Interviewer: How does the starting nanobody sit on its target, a DUF1893 domain-containing protein from Gudongella?

Target: MDKLGIAKKYLYDNDLKLVVMKDGIPLAISTDRGIKPVYDVYTKELHHLEGAYIADRVTGKAAAMLLSEAGIKGIYTDLISDAAIEILEQYPILVEYKKRVPYILNREGNDMCPIEKISRRVDDVEGLIKGIEEFFVQVGTTRRGAR

Starting design: QVQLQESGGGLVQAGGSLTLSCAVSGLTFSDVLMGWFRQAPGKEREFVAAIRTSSGVAYYTDSVKGRFTISRDNAKNTVFLQMNSLKPEDTAVYYCAADPSSSAIWTTRVEAYDYWGQGTQVTVSS

In silico complex, binder last:
């Protein structure tokens, strides 16, 4: 089983929302939805992300920007947006997904995901991080690990 | 000053049970990632289990899954590790660790935890 397949299997076998694998070892995992897990992996584990394999459930533009900047080797995800693919294709990253959509929807399915909207208005990772952090303040930042 | 104090270690025969406790002071316990690690003689410290105190959601390394249970009591600022069906290979010094940073991830890396207890010895005789 290739390294991306190992990450994918680990995600499903353990009912996770995010897995960061390097050399068959899960360096970080999450059961939380949304951008917070990827944001935390980027800000806390950046130096360990180079060459890592990611298994995710929902990957939008923001996640793609952070993970490609971190130098990951591959990503599997259940759902990916067009903009996320465009970002990842600019890097030597193996990309596998179950379903592709024009953009990520909010939880109610009636509008674009707020983070997807933010990512479309920024030019780089610095602006993205600021936008995500402002979003966390706006929605009540004491809800760690929950969305 | 943050302090983590493990207790409950000892000598037990294979197949037996032990409960480890970790009393925590000097940090806000309501939302912290608490972990148990162990170090066998001549080996590196390795991840055993972790719990997010806010939700009670736990994650376990494969070798202890189904035998060990991590839990917490937020009123007492205490984390527990219930160890059942103990094997000689579970013999190690067990360490409690804390990562108080705001986070949606469980990390298995020793270096990601800021605070550590002194450890408690668990010895499983065959």
């Amino acid at each position: 089983m290739d390294k991306l397949g190992i990450a994918k299997k680990y995600l499903y076998d353990n009912d996770l929302k995010l897995v960061v694998m390097k050399d068959g070892i899960p360096l970080a995992i999450s059961t939380d939805r949304g951008i917070k897990p990827v944001y935390d992996v980027y800000t806390k584990e950046l130096h360990h992300l180079e060459g890592a394999y990611i298994a995710d459930r929902v990957t939008g533009k923001a996640a793609a920007m952070l993970l490609s900047e971190a130098g990951i080797k591959g990503i599997y995800t259940d759902l990916i947006s067009d903009a996320a693919i465009e970002i990842l294709e600019q890097y030597p990253i193996l990309v596998e997904y179950k379903k592709r959509v024009p953009y990520i929807l909010n939880r109610e399915g009636n509008d674009m995901c707020p983070i997807e909207k933010i990512s479309r208005r920024v030019d780089d990772v610095e602006g993205l991080i600021k936008g995500i952090e402002e979003f966390f303040v706006q929605v009540g930042t004491t809800r760690r690990g929950a969305r | 000053q943050v302090q983590l104090q493990e207790s409950g270690g000892g000598l037990v025969q294979a197949g037996g049970s032990l409960t480890l406790s970790c009393a925590v002071s000097g940090l806000t316990f309501s939302d912290v990632l608490m972990g148990w690690f162990r170090q066998a003689p001549g080996k590196e410290r390795e991840f055993v289990a972790a719990i997010r105190t806010s939700s009670g959601v736990a994650y376990y390394t494969d070798s202890v899954k189904g035998r060990f249970t991590i839990s917490r009591d937020n009123a007492k600022n205490t984390v527990f590790l219930q160890m059942n069906s103990l094997k000689p290979e579970d013999t190690a010094v067990y360490y409690c660790a804390a990562d108080p940073s705001s986070s949606a991830i469980w990390t298995t890396r020793v270096e990601a935890y800021d605070y550590w207890g002194q450890g408690t010895q668990v010895t499983v005789s065959s």

Designer: Every structure and outcome here is computed, without experimental confirmation. Numbering is sequential along each chain.

The binder leans mostly on its CDR3 loop. Its W106 pairs backbone to backbone with target I29, while its I105 rests against target P37, D40 and V41. Binder D99 and R109 form salt bridges with target K44 and E45, respectively. From CDR2, Y59 meets target Y10 and I29.

Interviewer: What comes of D31S in CDR1 with W106V in CDR3?

Designer: The predicted effect is positive, and this becomes the incumbent, the design that further changes build on. Valine keeps the backbone bond and packing with target I29 but loses target S30, suggesting the big ring is dispensable. Position 31 has no stable contact either way, though neither change can be credited alone.

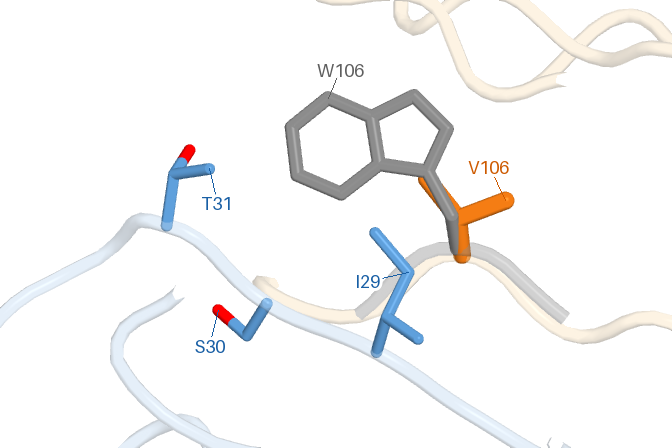
W106V beside target I29, S30 and T31, with the old side chain gray, the new one orange and target residues blue. These views use one predicted model apiece and draw its polar contacts as dashes; the text counts only contacts that most of the models share.

Interviewer: And T107Y, next along the loop?

Designer: Predicted affinity is far lower, so the incumbent stays. Its threonine hydrogen-bonds to target E45. With the bulkier tyrosine, the binder cannot be placed reliably, leaving the cause uncertain.

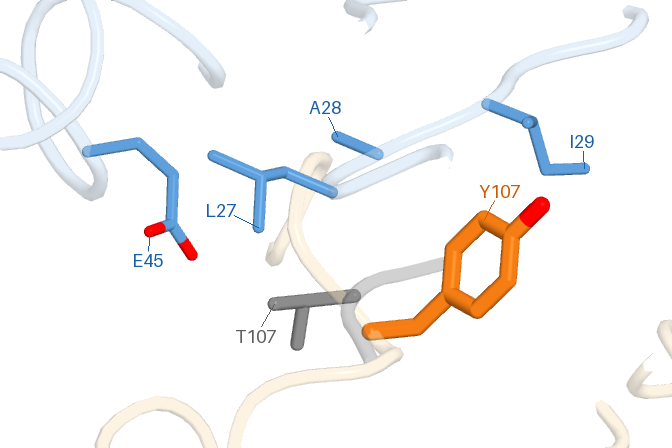
T107Y laid onto the earlier pose, near target A28 and E45.

Interviewer: What about T107Y together with S31D, V106I and V110A?

Designer: That is predicted to improve binding, and all four changes carry forward. Y107 trades the hydrogen bond for packing against target A28 and E45, and I106 keeps its hold on target I29. Binder I105 gains target A28 but loses D40, while positions 31 and 110 make no lasting contact. Since tyrosine alone fares badly, its value seems to depend on the accompanying residues.

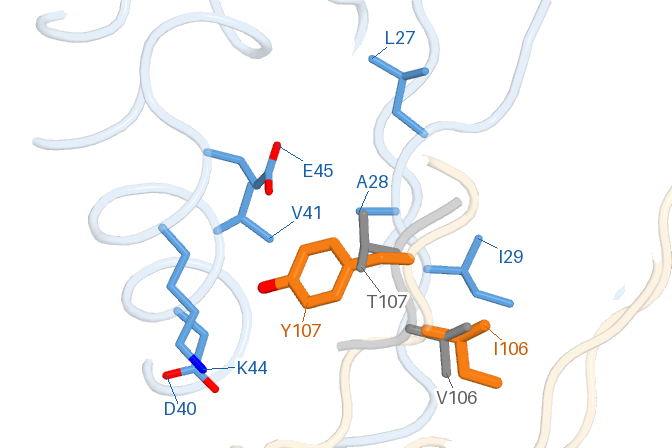
T107Y and V106I with target A28, I29 and E45.

Interviewer: How do S103K, I106V, Y107G and T108S fare?

Designer: They are expected to hurt greatly, and no dependable pose emerges. The changes remove the tyrosine ring and the serine that hydrogen-bonds to target D40. Glycine may also loosen the loop, but the blame cannot be divided.

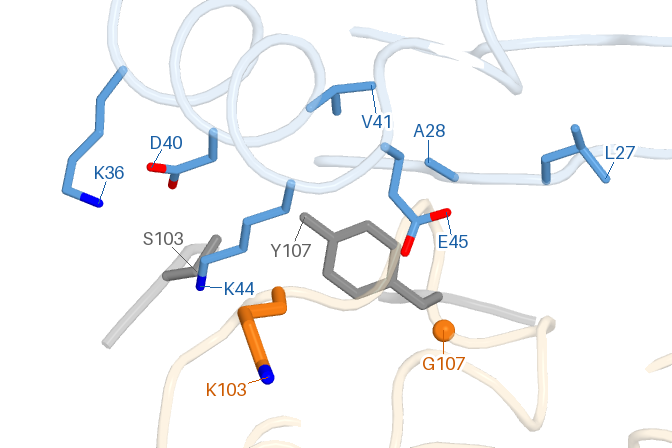
S103K and Y107G laid onto the earlier pose, near target A28, D40 and E45.

Interviewer: Take A104V, I105L, I106V and T108H.

Designer: This is expected to be a far weaker binder, with no trustworthy placement. In the incumbent, I105 fits against target A28, P37 and V41, and binder T108 bonds to the backbone of target P26 and L27. Reshaping so much of this stretch may spoil the fit.

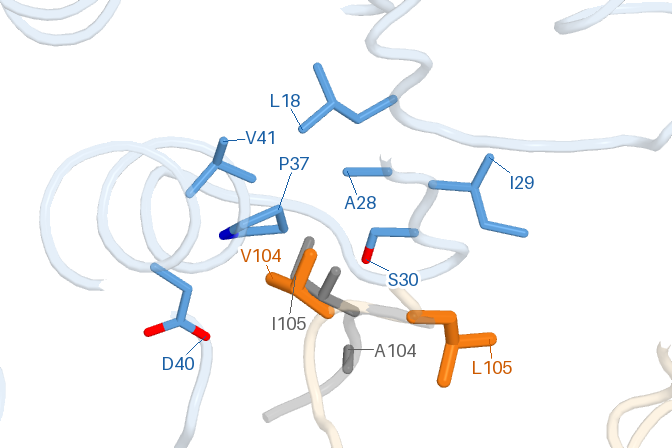
I105L and A104V with target A28, S30, P37 and V41.

Interviewer: What happens with Y107R and R109K?

Designer: Predicted affinity is lower. R107 gains a salt bridge to target E45 but gives up target A28. K109 still lies against target L27 and H48, without arginine's bridge to E45 or hydrogen bond to H48. Relocating the bridge apparently does not cover those losses.

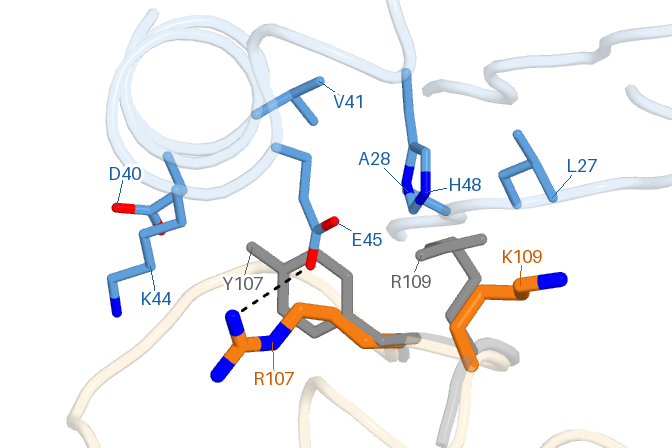
Y107R and R109K with target L27, A28, E45 and H48.

Interviewer: And A104S by itself?

Designer: It is expected to help, and it joins the incumbent. Serine keeps alanine's packing against target D32 and adds a hydrogen bond to target S30. The likely benefit is a hydroxyl that finds a polar partner with little extra bulk.

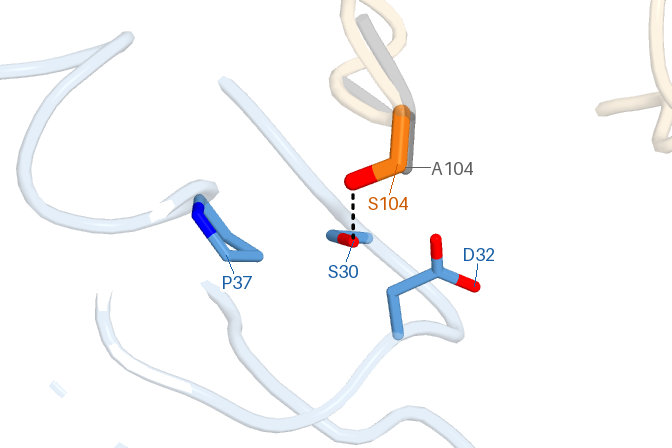
A104S with target S30, D32 and P37.

Interviewer: Does A112S, later in CDR3, make a difference?

Designer: Predicted affinity is essentially unchanged, so alanine stays. Serine retains the backbone bond to target K44 and adds a hydrogen bond to target E45, but binder R109 loses its bridge to that glutamate. The two may cancel.

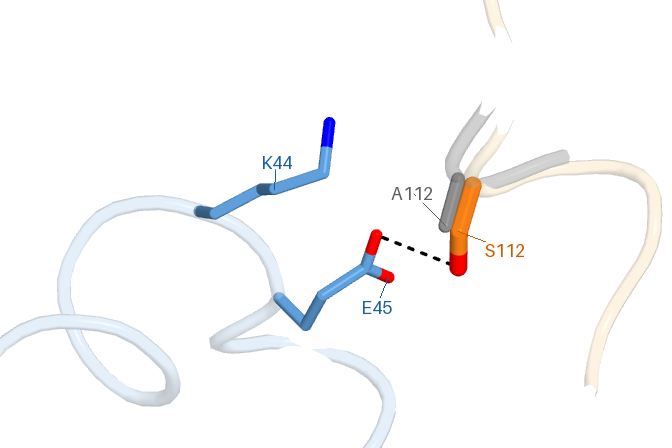
A112S with target K44 and E45.

Interviewer: How does the round with S102Y and Y107S go?

Designer: The pair is predicted to impair binding. Y102 lies against target K36 and R144, replacing a backbone bond to K36. S107 hydrogen-bonds to target E45 but loses the ring's packing across A28, K44 and E45. That lost coverage may matter, though neither change is isolated.

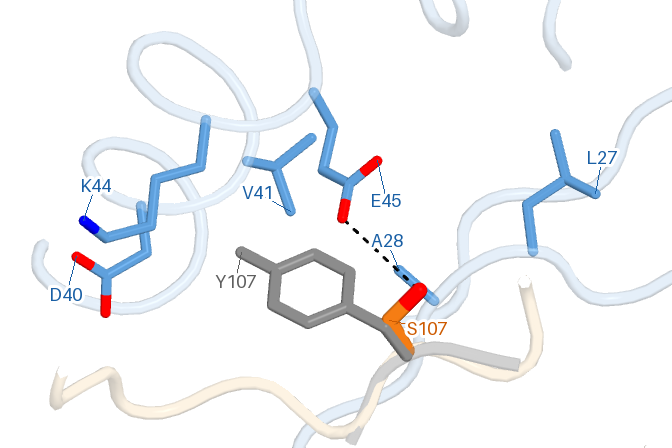
Y107S with target A28, K44 and E45.

Interviewer: What of S102N, I105K, Y107R and D114Q?

Designer: The predicted effect is strongly negative, and the binder finds no clear position. Lysine at 105 would bring a charge to the nonpolar patch of target A28, P37 and V41, one plausible cause among several. Binder D114 only grazes target K44 beforehand.

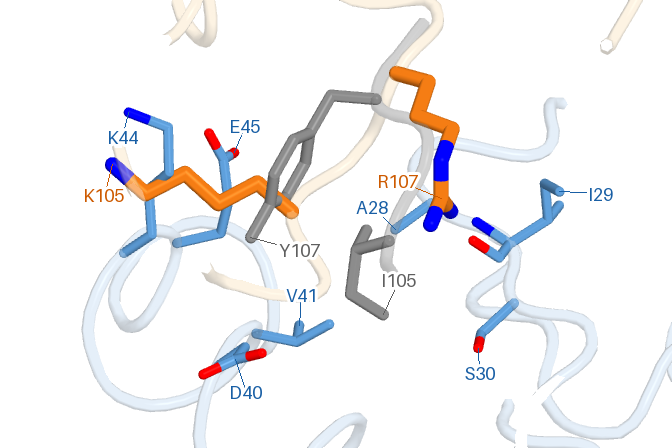
Y107R and I105K laid onto the earlier pose, near target A28, V41 and E45.

Interviewer: And S103L with I106V?

Designer: Predicted affinity is much lower, with no reliable pose. Leucine cannot replace serine's hydrogen bond to target D40. Valine at 106 appears in an earlier incumbent, so I suspect the leucine more, without proof.

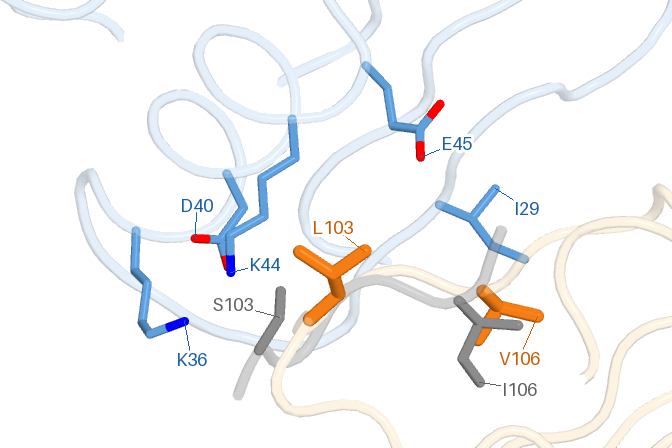
I106V and S103L with target I29, K36 and D40.

Interviewer: What does Y107F do?

Designer: It is predicted to impair binding severely. Phenylalanine lacks only the hydroxyl, still covers target A28, K44 and E45, and adds V41. Elsewhere, binder I105 loses target A28 and binder R109 loses its salt bridge. Those shifts may contribute, but the contacts do not explain so large a drop.

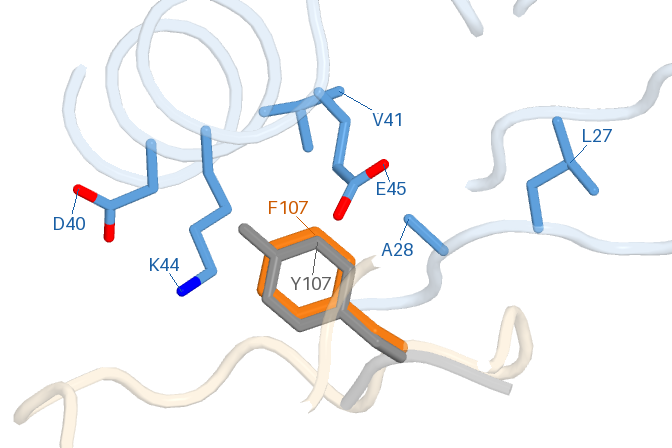
Y107F with target A28, V41, K44 and E45.

Interviewer: Consider D99N, S102L, S103L and S104G.

Designer: Together they are expected to hurt badly, leaving the placement unresolved. They remove the charge that pairs with target K44 and the hydroxyls that bond to target D40 and S30, plausibly stripping this stretch of its polar anchors.

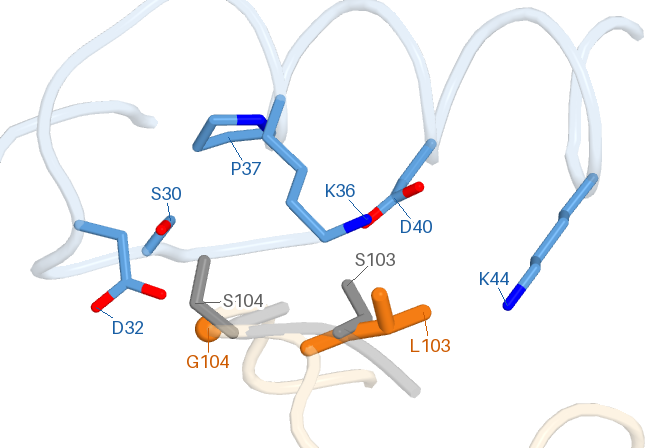
S104G and S103L with target S30, D32 and D40.

Interviewer: How about Y59L in CDR2, with D99S, I106V and A112P?

Designer: That is expected to be a much weaker binder. L59 and V106 still touch target I29, but the hydrogen bond and packing from position 59 to target Y10 disappear. Target K44 also loses its salt bridge from position 99 and its backbone bond from 112. Any of these could contribute.

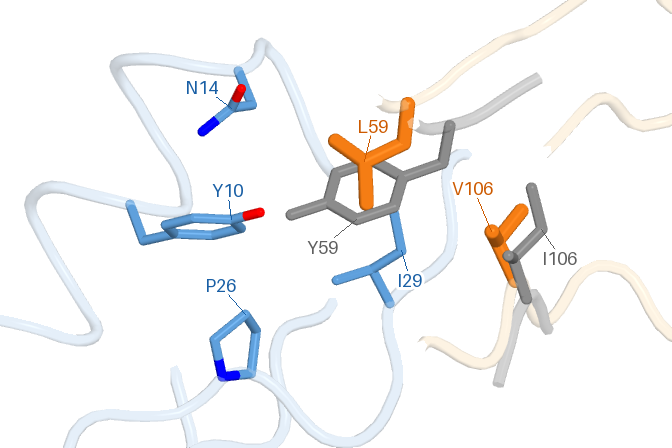
Y59L and I106V with target Y10 and I29.

Interviewer: And S102L alone?

Designer: The predicted effect is sharply negative, with no credible pose. Serine bonds to target K36 through its backbone, which leucine could do in principle, so the contact offers little explanation. Perhaps the loop's shape favors a small polar residue here.

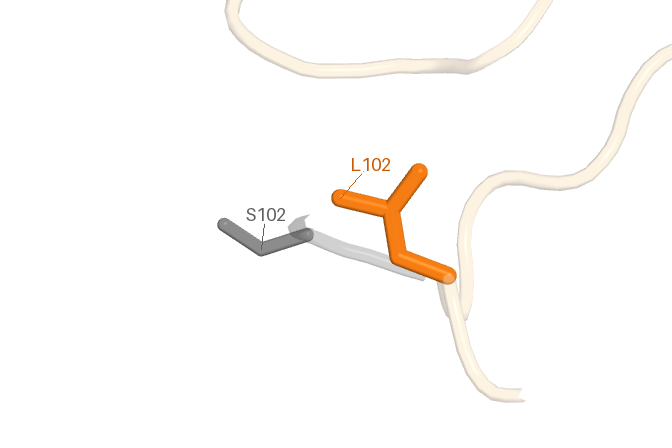
S102L laid onto the earlier pose, with no target residue close enough to draw.

Interviewer: What follows from Y59F, S102G, S104G and T108Y?

Designer: Predicted affinity is far lower, and the pose shifts. F59 still packs but cannot hydrogen-bond to target Y10, while the glycines lose the bonds to target K36 and S30. Y108 reaches target H48 but gives up the backbone bonds to target P26 and L27. Binder K65 and S103 lose hydrogen bonds too, suggesting a broadly disrupted polar network.

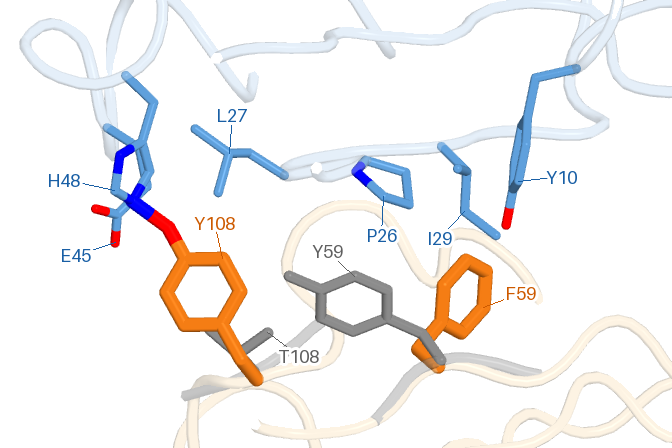
Y59F and T108Y near target Y10, L27 and H48, with the old binder laid onto the new pose.

Interviewer: What about reversing a charge with D99R?

Designer: The predicted effect is about neutral, and aspartate stays. The salt bridge moves from target K44 to E45, while binder R109 loses its own bridge to E45 and its hydrogen bond to target H48. It looks like an exchange without net gain.

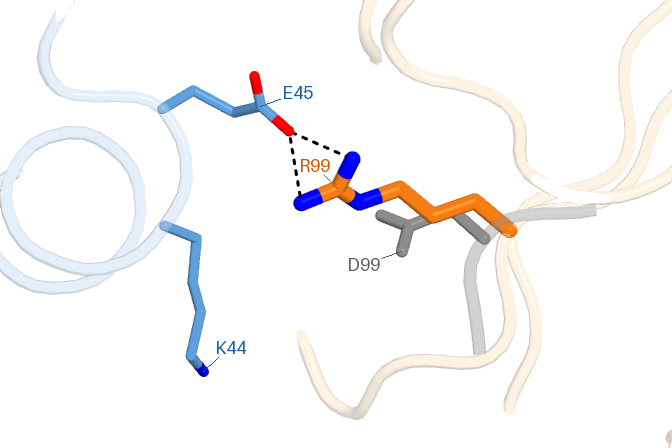
D99R with target K44 and E45.

Interviewer: Which design comes out best overall?

Designer: The one carrying A104S, W106I, T107Y and V110A relative to the start. It is expected to be a far stronger binder, and its interface is confidently predicted.

Final design: QVQLQESGGGLVQAGGSLTLSCAVSGLTFSDVLMGWFRQAPGKEREFVAAIRTSSGVAYYTDSVKGRFTISRDNAKNTVFLQMNSLKPEDTAVYYCAADPSSSSIIYTRAEAYDYWGQGTQVTVSS

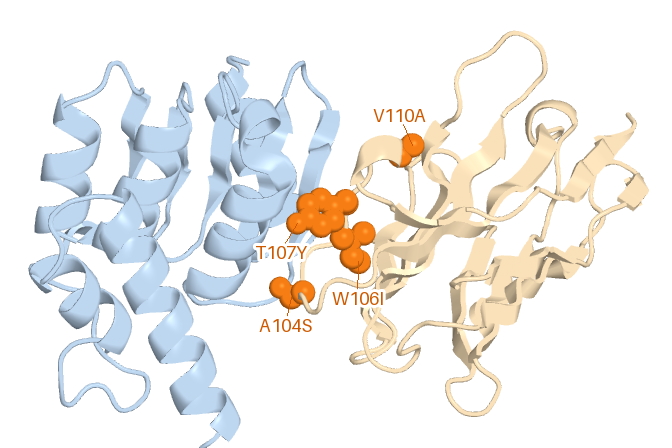
The whole final complex, with the target pale blue, the binder pale orange and side chains that differ from the start as orange spheres.

Interviewer: So what does this target want from a binder?

Designer: The predictions favor a CDR3 that runs along target P26 to I29, held by backbone bonds from I106 and T108. Position 106 works with a branched nonpolar residue. Isoleucine at 105 covers target A28, P37 and V41. In this loop context, tyrosine at 107 spans target A28, K44 and E45, and phenylalanine is no substitute.

Around that core, they favor small serines at 102, 103 and 104, facing target K36, D40 and S30, respectively. Binder Y59 bonds to target Y10, and framework K65 to target N14. Binder R109 engages target E45 and H48, while position 99 can form a salt bridge as either aspartate or arginine.

They argue against leucine at 102 and, less directly because the changes come in groups, against bulk at 103, charge at 105, rings at 108 and glycines in the loop. Extra bonds to target E45 bring no predicted gain when R109's bridge is lost in return.